Designing a minibinder against peptide-methionine (R)-S-oxide reductase

The target is peptide-methionine (R)-S-oxide reductase from Paracoccaceae, with this sequence: MSPTSSSGGGQTELPASSDLWTETRPGTYGCGGCNLHVYSSEWRVPLDKGWVFFAHSEPNTVLTGIDSPQEAYGMDPNAPGNMIEVHCRRCGSHLGHILLVEGEPLHCINGRSLTFEPRDT

The starting binder is: QVIEIEIDDKTLIEFYEKVRPYVLSGKAELFGLQDGHNRYRTFIESKDPKILKEIYEEVLNILQ

Predicted complex (target, then binder):
């Protein structure tokens, strides 16, 4: 049994480097499709739920919309607020959704939809 | 015809839920963007100005 995953390079053997929900360093998050700076670590909300949660986007970098019925297929119809879709303003890549979490609207973002650049200490 | 409505975090979800039937039925289109920590600018477009008036009346009480 291998203690780490191997795919021919060192950069794929760290779960945090391929899924950003466990990332804790200060830094900036870019759109995975075009690298527009869409989120910052200062607005992270630390939840251990497999998604990257933010209280805010960078101003004017993401658009919110309404999923079509086909795009909403498979979403929990009983979850409030799960129909606000978020995508990159520049390239249109789907990033995630805005959901109510304990009464607060949070951006619930797929870590695979983001890049991360750590800030100098 | 396009109207712009500014909303905040506490009204965001209810606002989208009230506009959603108009978008899914094809009567209107909606998009928004966060332009401040507690502020969203939303844009609603319809070819029928009666629909825009109806939407505005539907959301008026959550804007207050």
């Amino acid at each position: 049994m291998s203690p780490t995953s191997s795919s021919g390079g060192g950069q794929t053997e760290l779960p945090a480097s391929s899924d950003l929900w466990t990332e804790t360093r200060p830094g900036t998050y870019g759109c995975g499709g075009c690298n527009l700076h869409v989120y910052s670590s200062e607005w992270r909300v630390p939840l251990d739920k497999g998604w990257v949660f933010f209280a805010h986007s960078e101003p004017n970098t993401v658009l919110t919309g309404i999923d079509s019925p086909q795009e909403a297929y498979g979403m929990d119809p009983n979850a409030p607020g799960n129909m606000i879709e978020v995508h990159c303003r520049r390239c249109g890549s789907h990033l995630g959704h805005i959901l109510l979490v304990e009464g607060e609207p949070l951006h619930c973002i797929n870590g695979r939809s983001l890049t991360f650049e750590p800030r100098d200490t | 015809q396009v109207i712009e409505i500014e909303i905040d975090d506490k009204t965001l979800i209810e606002f989208y839920e009230k506009v959603r039937p108009y978008v899914l039925s094809g009567k209107a289109e909606l998009f928004g963007l966060q332009d401040g920590h507690n502020r969203y600018r939303t844009f609603i477009e319809s070819k029928d100005p009666k629909i825009l008036k109806e939407i505005y009346e539907e959301v008026l009480n959550i804007l207050q």

Every structure and binding outcome here is a computational estimate, and none has been measured.

1. The thing to know about L to A at binder position 12 is that it is predicted to weaken the interaction. From the first helix, L12 rests against the target's I84 and I98, whereas alanine only grazes I84. The binder's Y40 also loses its hydrogen bond to target H107. The short side chain probably leaves this hydrophobic patch underfilled, and the starting design remains the incumbent.

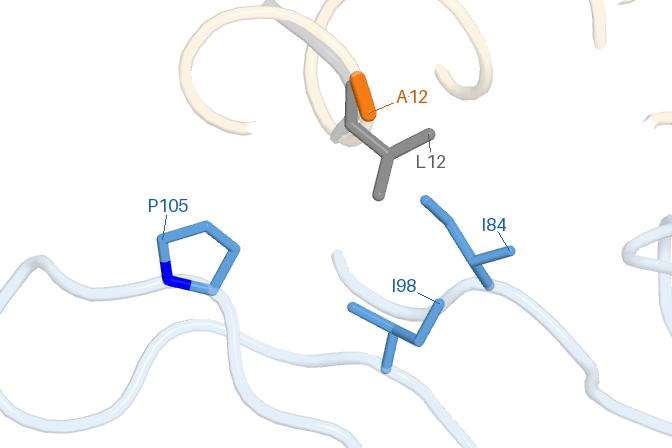
L to A at binder position 12, with the old side chain gray, the new one orange, and target I84, I98 and P105 blue. Each close-up shows one of several predicted models, with close polar atoms joined by dashes; some don't hold up in repeat predictions, and the text doesn't count them.

2. The binder bearing V to E at position 23 and L to R at position 30 is expected to stick far worse than the incumbent. Binder V23, in the first helix, and L30, in the second strand, both lean on target I66. The mutant has no reliable modelled pose, but two charges would be poor company for an isoleucine.

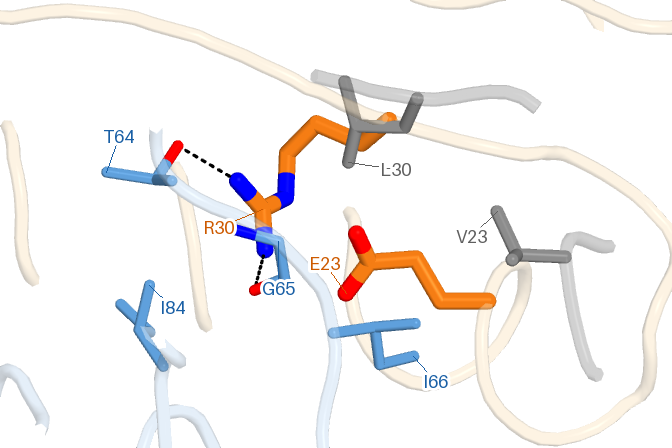
V to E at position 23 and L to R at position 30, with target T64, G65, I66 and I84.

3. The mutant with G to P at position 32 is predicted to lose a great deal of affinity, and it cannot be placed with confidence. Binder G32, in the second strand, uses its backbone to hydrogen-bond with both the backbone and side chain of target T64. Proline lacks an amide hydrogen and distorts strands, which would likely upset this pairing.

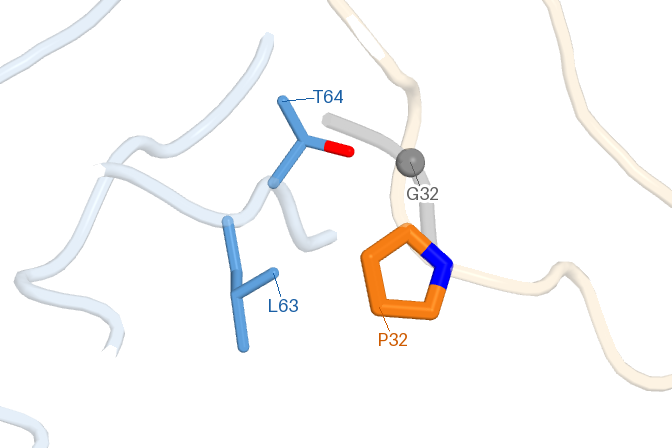
G to P at position 32, with target L63 and T64.

4. What about G to N at position 32? In the model it greatly weakens the interaction, again leaving no dependable pose. Asparagine keeps the amide hydrogen, so the two results together suggest that there is little room for a side chain this close to target T64.

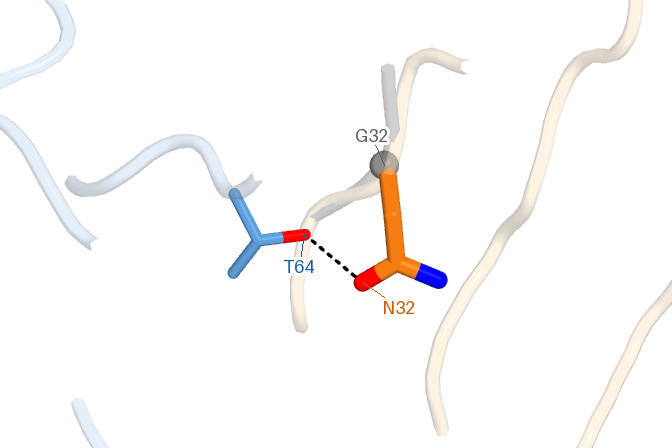
G to N at position 32, with target T64.

5. With Y to K at position 16, the binder is computed to stick far worse than the incumbent. Binder Y16, in the first helix, lies against target T64, G65, I66 and I84 and hydrogen-bonds to T64. No convincing pose emerges for lysine, whose thin, charged side chain presumably cannot replace that broad ring.

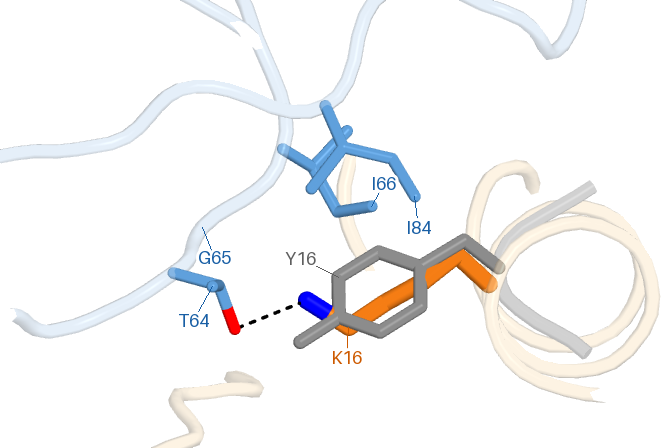
Y to K at position 16, with target T64, G65, I66 and I84.

6. The mutant with only L to R at position 30 is expected to lose much of its affinity. Arginine still touches target I66 and adds hydrogen bonds to T64, so the local contacts don't explain the drop. Burying a charge may be costly, and binder D9 now sits near the like-charged target E104. This substitution could account for mutant 2 by itself, leaving position 23 an open question.

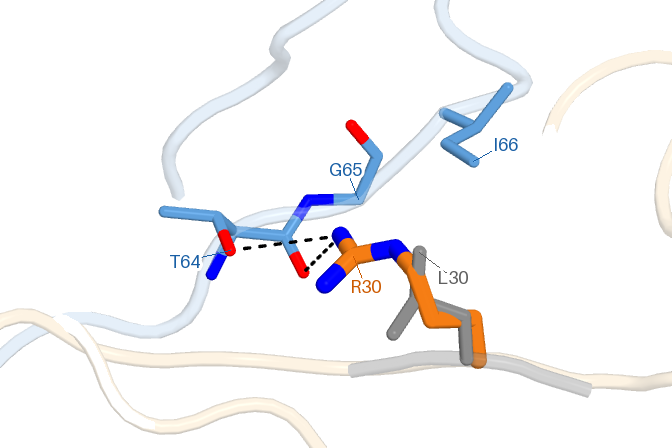
L to R at position 30, with target T64, G65 and I66.

7. The thing about L to W at position 12 with Y to L at position 16 is that the pair sharply weakens the predicted interaction. Both original residues cover target I84, and the mutant has no trustworthy pose. Hydrophobic character alone seems insufficient here, though we can't tell whether the added bulk or the missing tyrosine matters more.

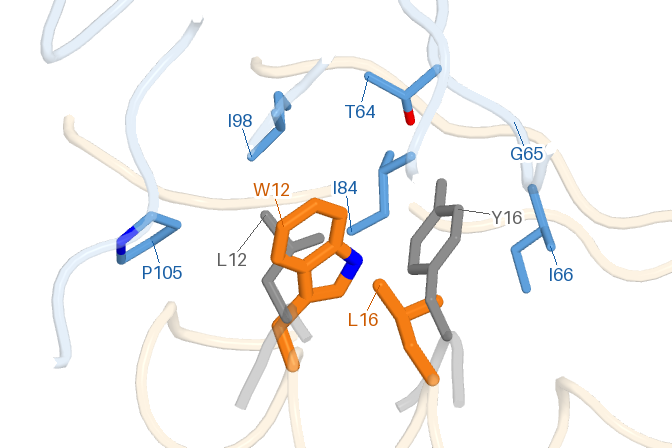
L to W at position 12 and Y to L at position 16, with target T64, I66, I84 and I98.

8. The binder bearing D to E at position 35 is predicted to stick about as well as the incumbent. Either acid in this loop only brushes target P59 and N60, so an extra methylene has little to change. We keep the starting design.

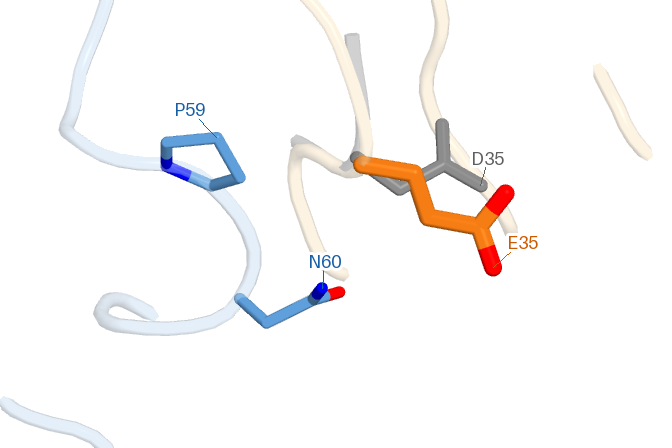
D to E at position 35, with target P59 and N60.

9. The mutant with Q to S at position 34 is expected to gain affinity. In the second strand, binder Q34 hydrogen-bonds to target H56, S57 and H107, while serine keeps only the backbone pairing with N60. Elsewhere, binder I13, L33 and Y40 pick up packing against target L99, R89 and T64, respectively, although L12 loses target I98. Perhaps the smaller side chain lets the binder settle more comfortably. This becomes the incumbent.

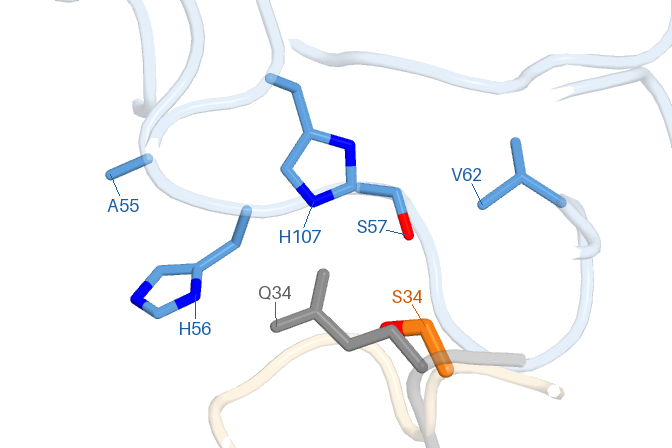
Q to S at position 34, with target H56, S57, V62 and H107.

10. Take Y to D at position 16 with L to Q at position 33, and the modelled interaction weakens severely. Aspartate keeps only target I84 from the tyrosine's wide footprint. At 33, in the second strand, glutamine trades packing on target N60 and R89 for hydrogen bonds to them. Given mutant 5, I suspect the loss of tyrosine, but the two effects aren't separated.

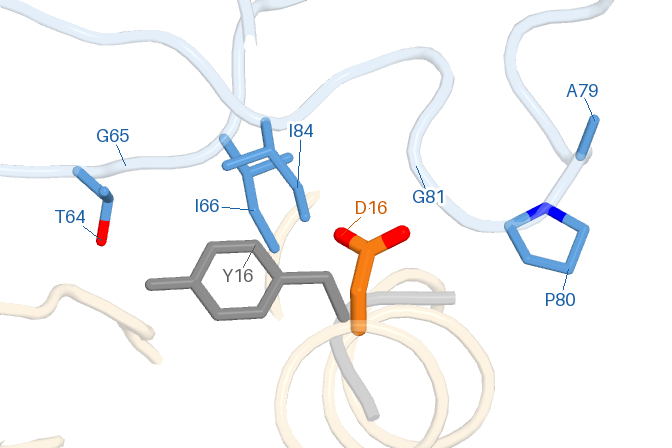
Y to D at position 16, with target T64, G65, I66 and I84.

11. The binder bearing D to G at position 35 and G to A at position 36 is computed to stick about as well as the incumbent. This loop, previously in only light contact at these positions, gains a backbone hydrogen bond to target H56 and packing on P59. Meanwhile, binder K10 loses its salt bridge to target E104. Gains and losses may cancel, and neither substitution is kept.

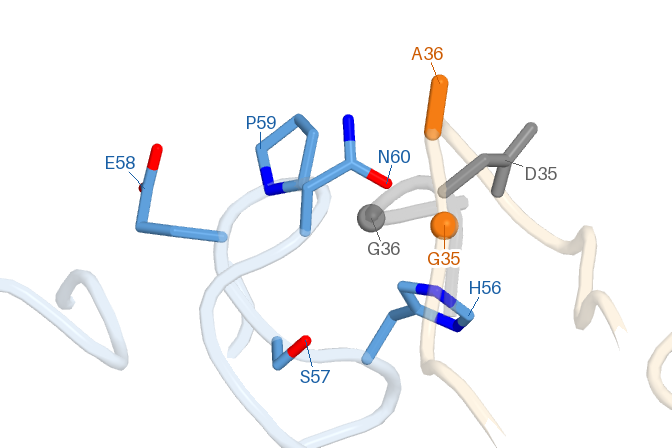
D to G at position 35 and G to A at position 36, with target H56, S57, E58, P59 and N60.

12. The mutant with L to E at position 12 and Y to L at position 16 is predicted to lose affinity heavily, and its placement is uncertain. It would put an acid beside the hydrophobic target I84 while removing the tyrosine's hydrogen bond to T64. Either could be responsible.

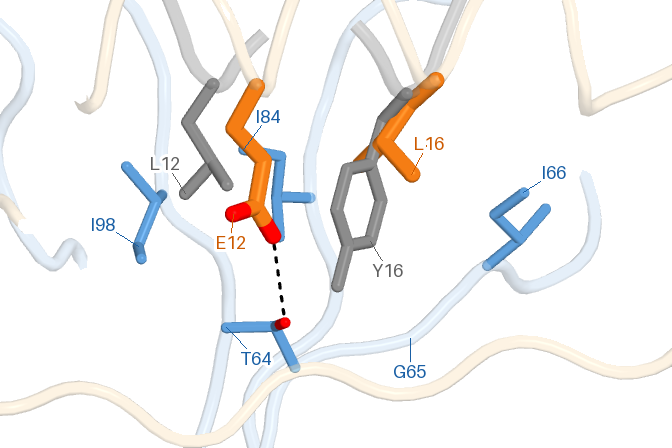
L to E at position 12 and Y to L at position 16, with target T64, I66, I84 and I98.

13. The point about D to L at position 9 with L to E at position 33 is that they greatly weaken the computed interaction. In the first helix, the new leucine keeps target P105 and adds I98. Glutamate forms a salt bridge with target R89 but gives up packing on N60 and L63, and binder K10 loses its bridge to target E104. The new charge pair may be poor payment for those losses.

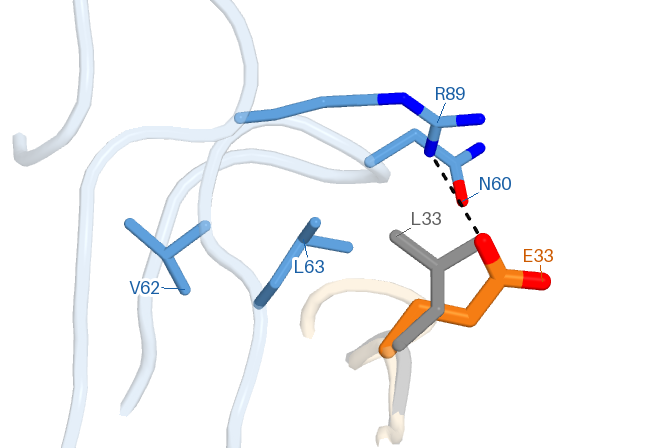
L to E at position 33, with target N60, V62, L63 and R89.

14. With K to L at position 10 and L to H at position 33, the binder is expected to stick worse than the incumbent. Leucine at 10 cannot form the salt bridge to target E104 and scarcely reaches the surface. Histidine keeps target L63 and hydrogen-bonds to N60, but no longer packs on N60 or R89. Both changes may contribute.

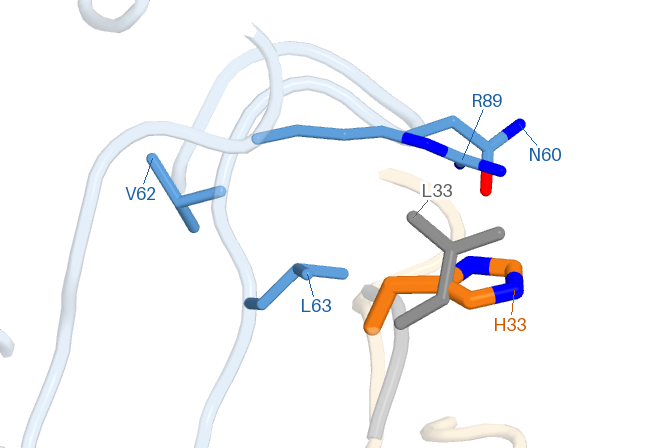
L to H at position 33, with target N60, V62, L63 and R89.

15. The mutant with L to K at position 12 and S to G at position 34 is predicted to shed much of its affinity, with no credible pose. Lysine would bring a charge to target I84, and glycine might loosen the strand that pairs with target N60. We can't apportion the effect.

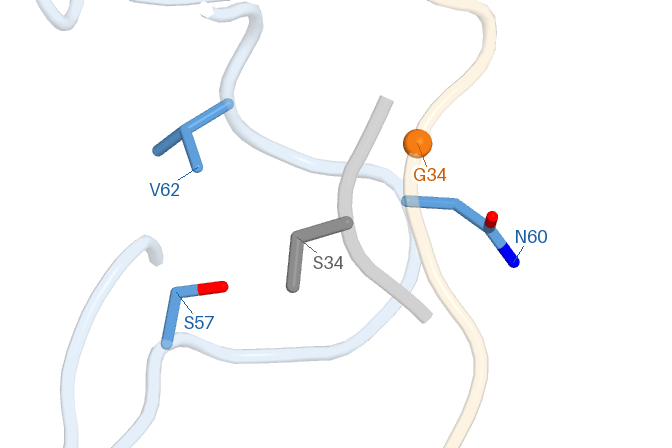
S to G at position 34, laid onto the earlier design's pose, with target S57, N60 and V62.

16. As for I to Y at position 13 with L to W at position 33, they weaken the predicted interaction. Binder I13, in the first helix, nestles against target N82, I84, L99 and L100. Tyrosine spreads further and hydrogen-bonds to the backbone of target I98, while tryptophan keeps N60 and L63 but loses R89. Binder Y16 no longer packs on target T64, and the salt bridge to E104 goes, so the larger rings may displace their neighbours.

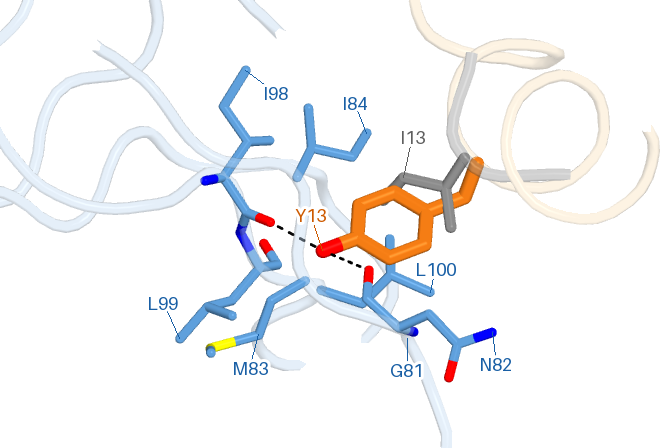
I to Y at position 13, with target G81, M83, I84, I98, L99 and L100.

17. The binder bearing E to M at position 17 and L to Y at position 24 is computed to stick better than the incumbent. Both sit in the first helix. Methionine packs on target N82, replacing glutamate's backbone hydrogen bond there and its contact with G81. Where leucine hardly reached the target, tyrosine lies against I66, S68 and P69 and hydrogen-bonds to the backbone of D67. That wider footprint is a plausible cause, though neither substitution is tested alone. Both enter the new incumbent.

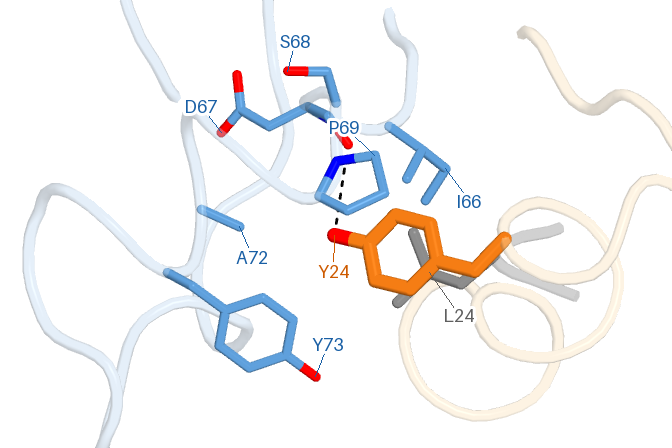
L to Y at position 24, with target I66, D67, S68 and P69.

18. The mutant with R to M at position 20 and G to A at position 36 is expected to lose affinity steeply. Binder R20, in the first helix, packs on target I66 and hydrogen-bonds to the backbone of G81; methionine gives up both and packs on M83. Alanine adds a backbone hydrogen bond to target H56 and was tolerated in mutant 11, so the missing arginine is the likelier cause.

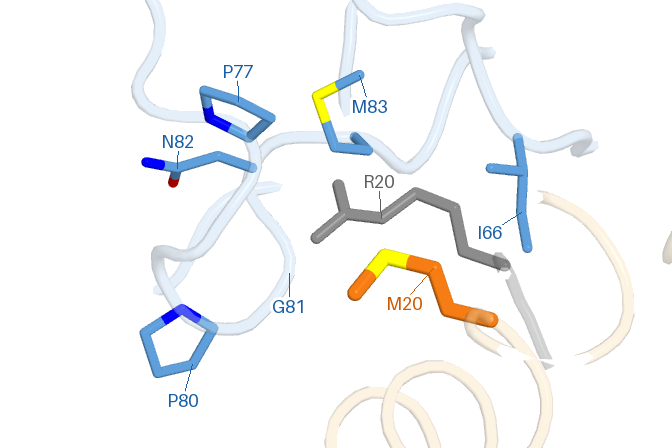
R to M at position 20, with target I66, G81, N82 and M83.

19. The thing to know about I to V at position 13 with Y to K at position 24 is that they markedly weaken the modelled interaction. Valine keeps target I84 and L100 but loses N82, I98 and L99. Lysine merely skims target I66, abandoning the tyrosine's other contacts. Two patches shrink at once, and either may matter.

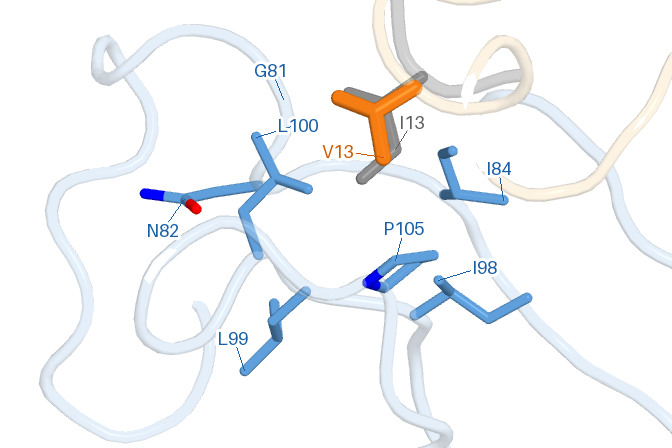
I to V at position 13, with target N82, I84, I98, L99 and L100.

The best design overall is mutant 17, which carries Q to S at position 34, E to M at position 17 and L to Y at position 24. It has a confidently modelled interface and is predicted to bind better than the start.

Its sequence is: QVIEIEIDDKTLIEFYMKVRPYVYSGKAELFGLSDGHNRYRTFIESKDPKILKEIYEEVLNILQ

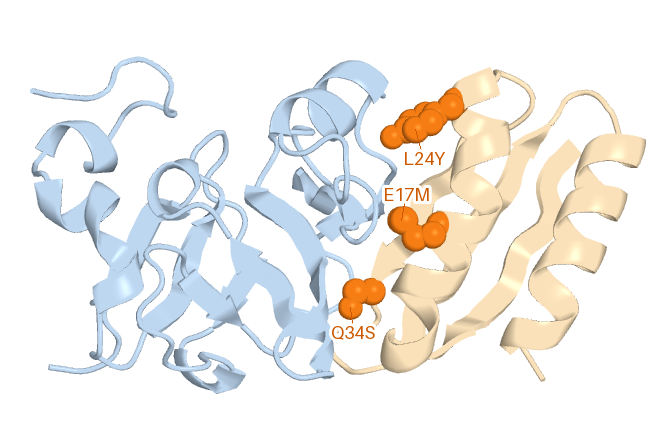
The whole final complex, with the target pale blue, the binder pale orange and the side chains that differ from the start as orange spheres.

So what does this target want? The predictions favor a helix that covers its hydrophobic surface, with leucine at binder position 12 and isoleucine at 13 over target I84 and its neighbours, and tyrosine at 16 spanning target T64 to I66. They also favor arginine at 20 reaching the target backbone, methionine at 17 together with tyrosine at 24, and, more tentatively, lysine at 10 opposite target E104.

Along the binder's second strand, they favor leucine at 30, glycine at 32 against target T64, and a small serine at 34 pairing with target N60. Leucine looks the safest choice at 33, although its replacements all came with other substitutions. Loop positions 35 and 36 appear more forgiving. The things to avoid are new charges against target I66 and I84, a side chain at binder position 32, and shrinking the hydrophobic anchors. An added hydrogen bond or salt bridge is, on its own, no promise of better predicted binding.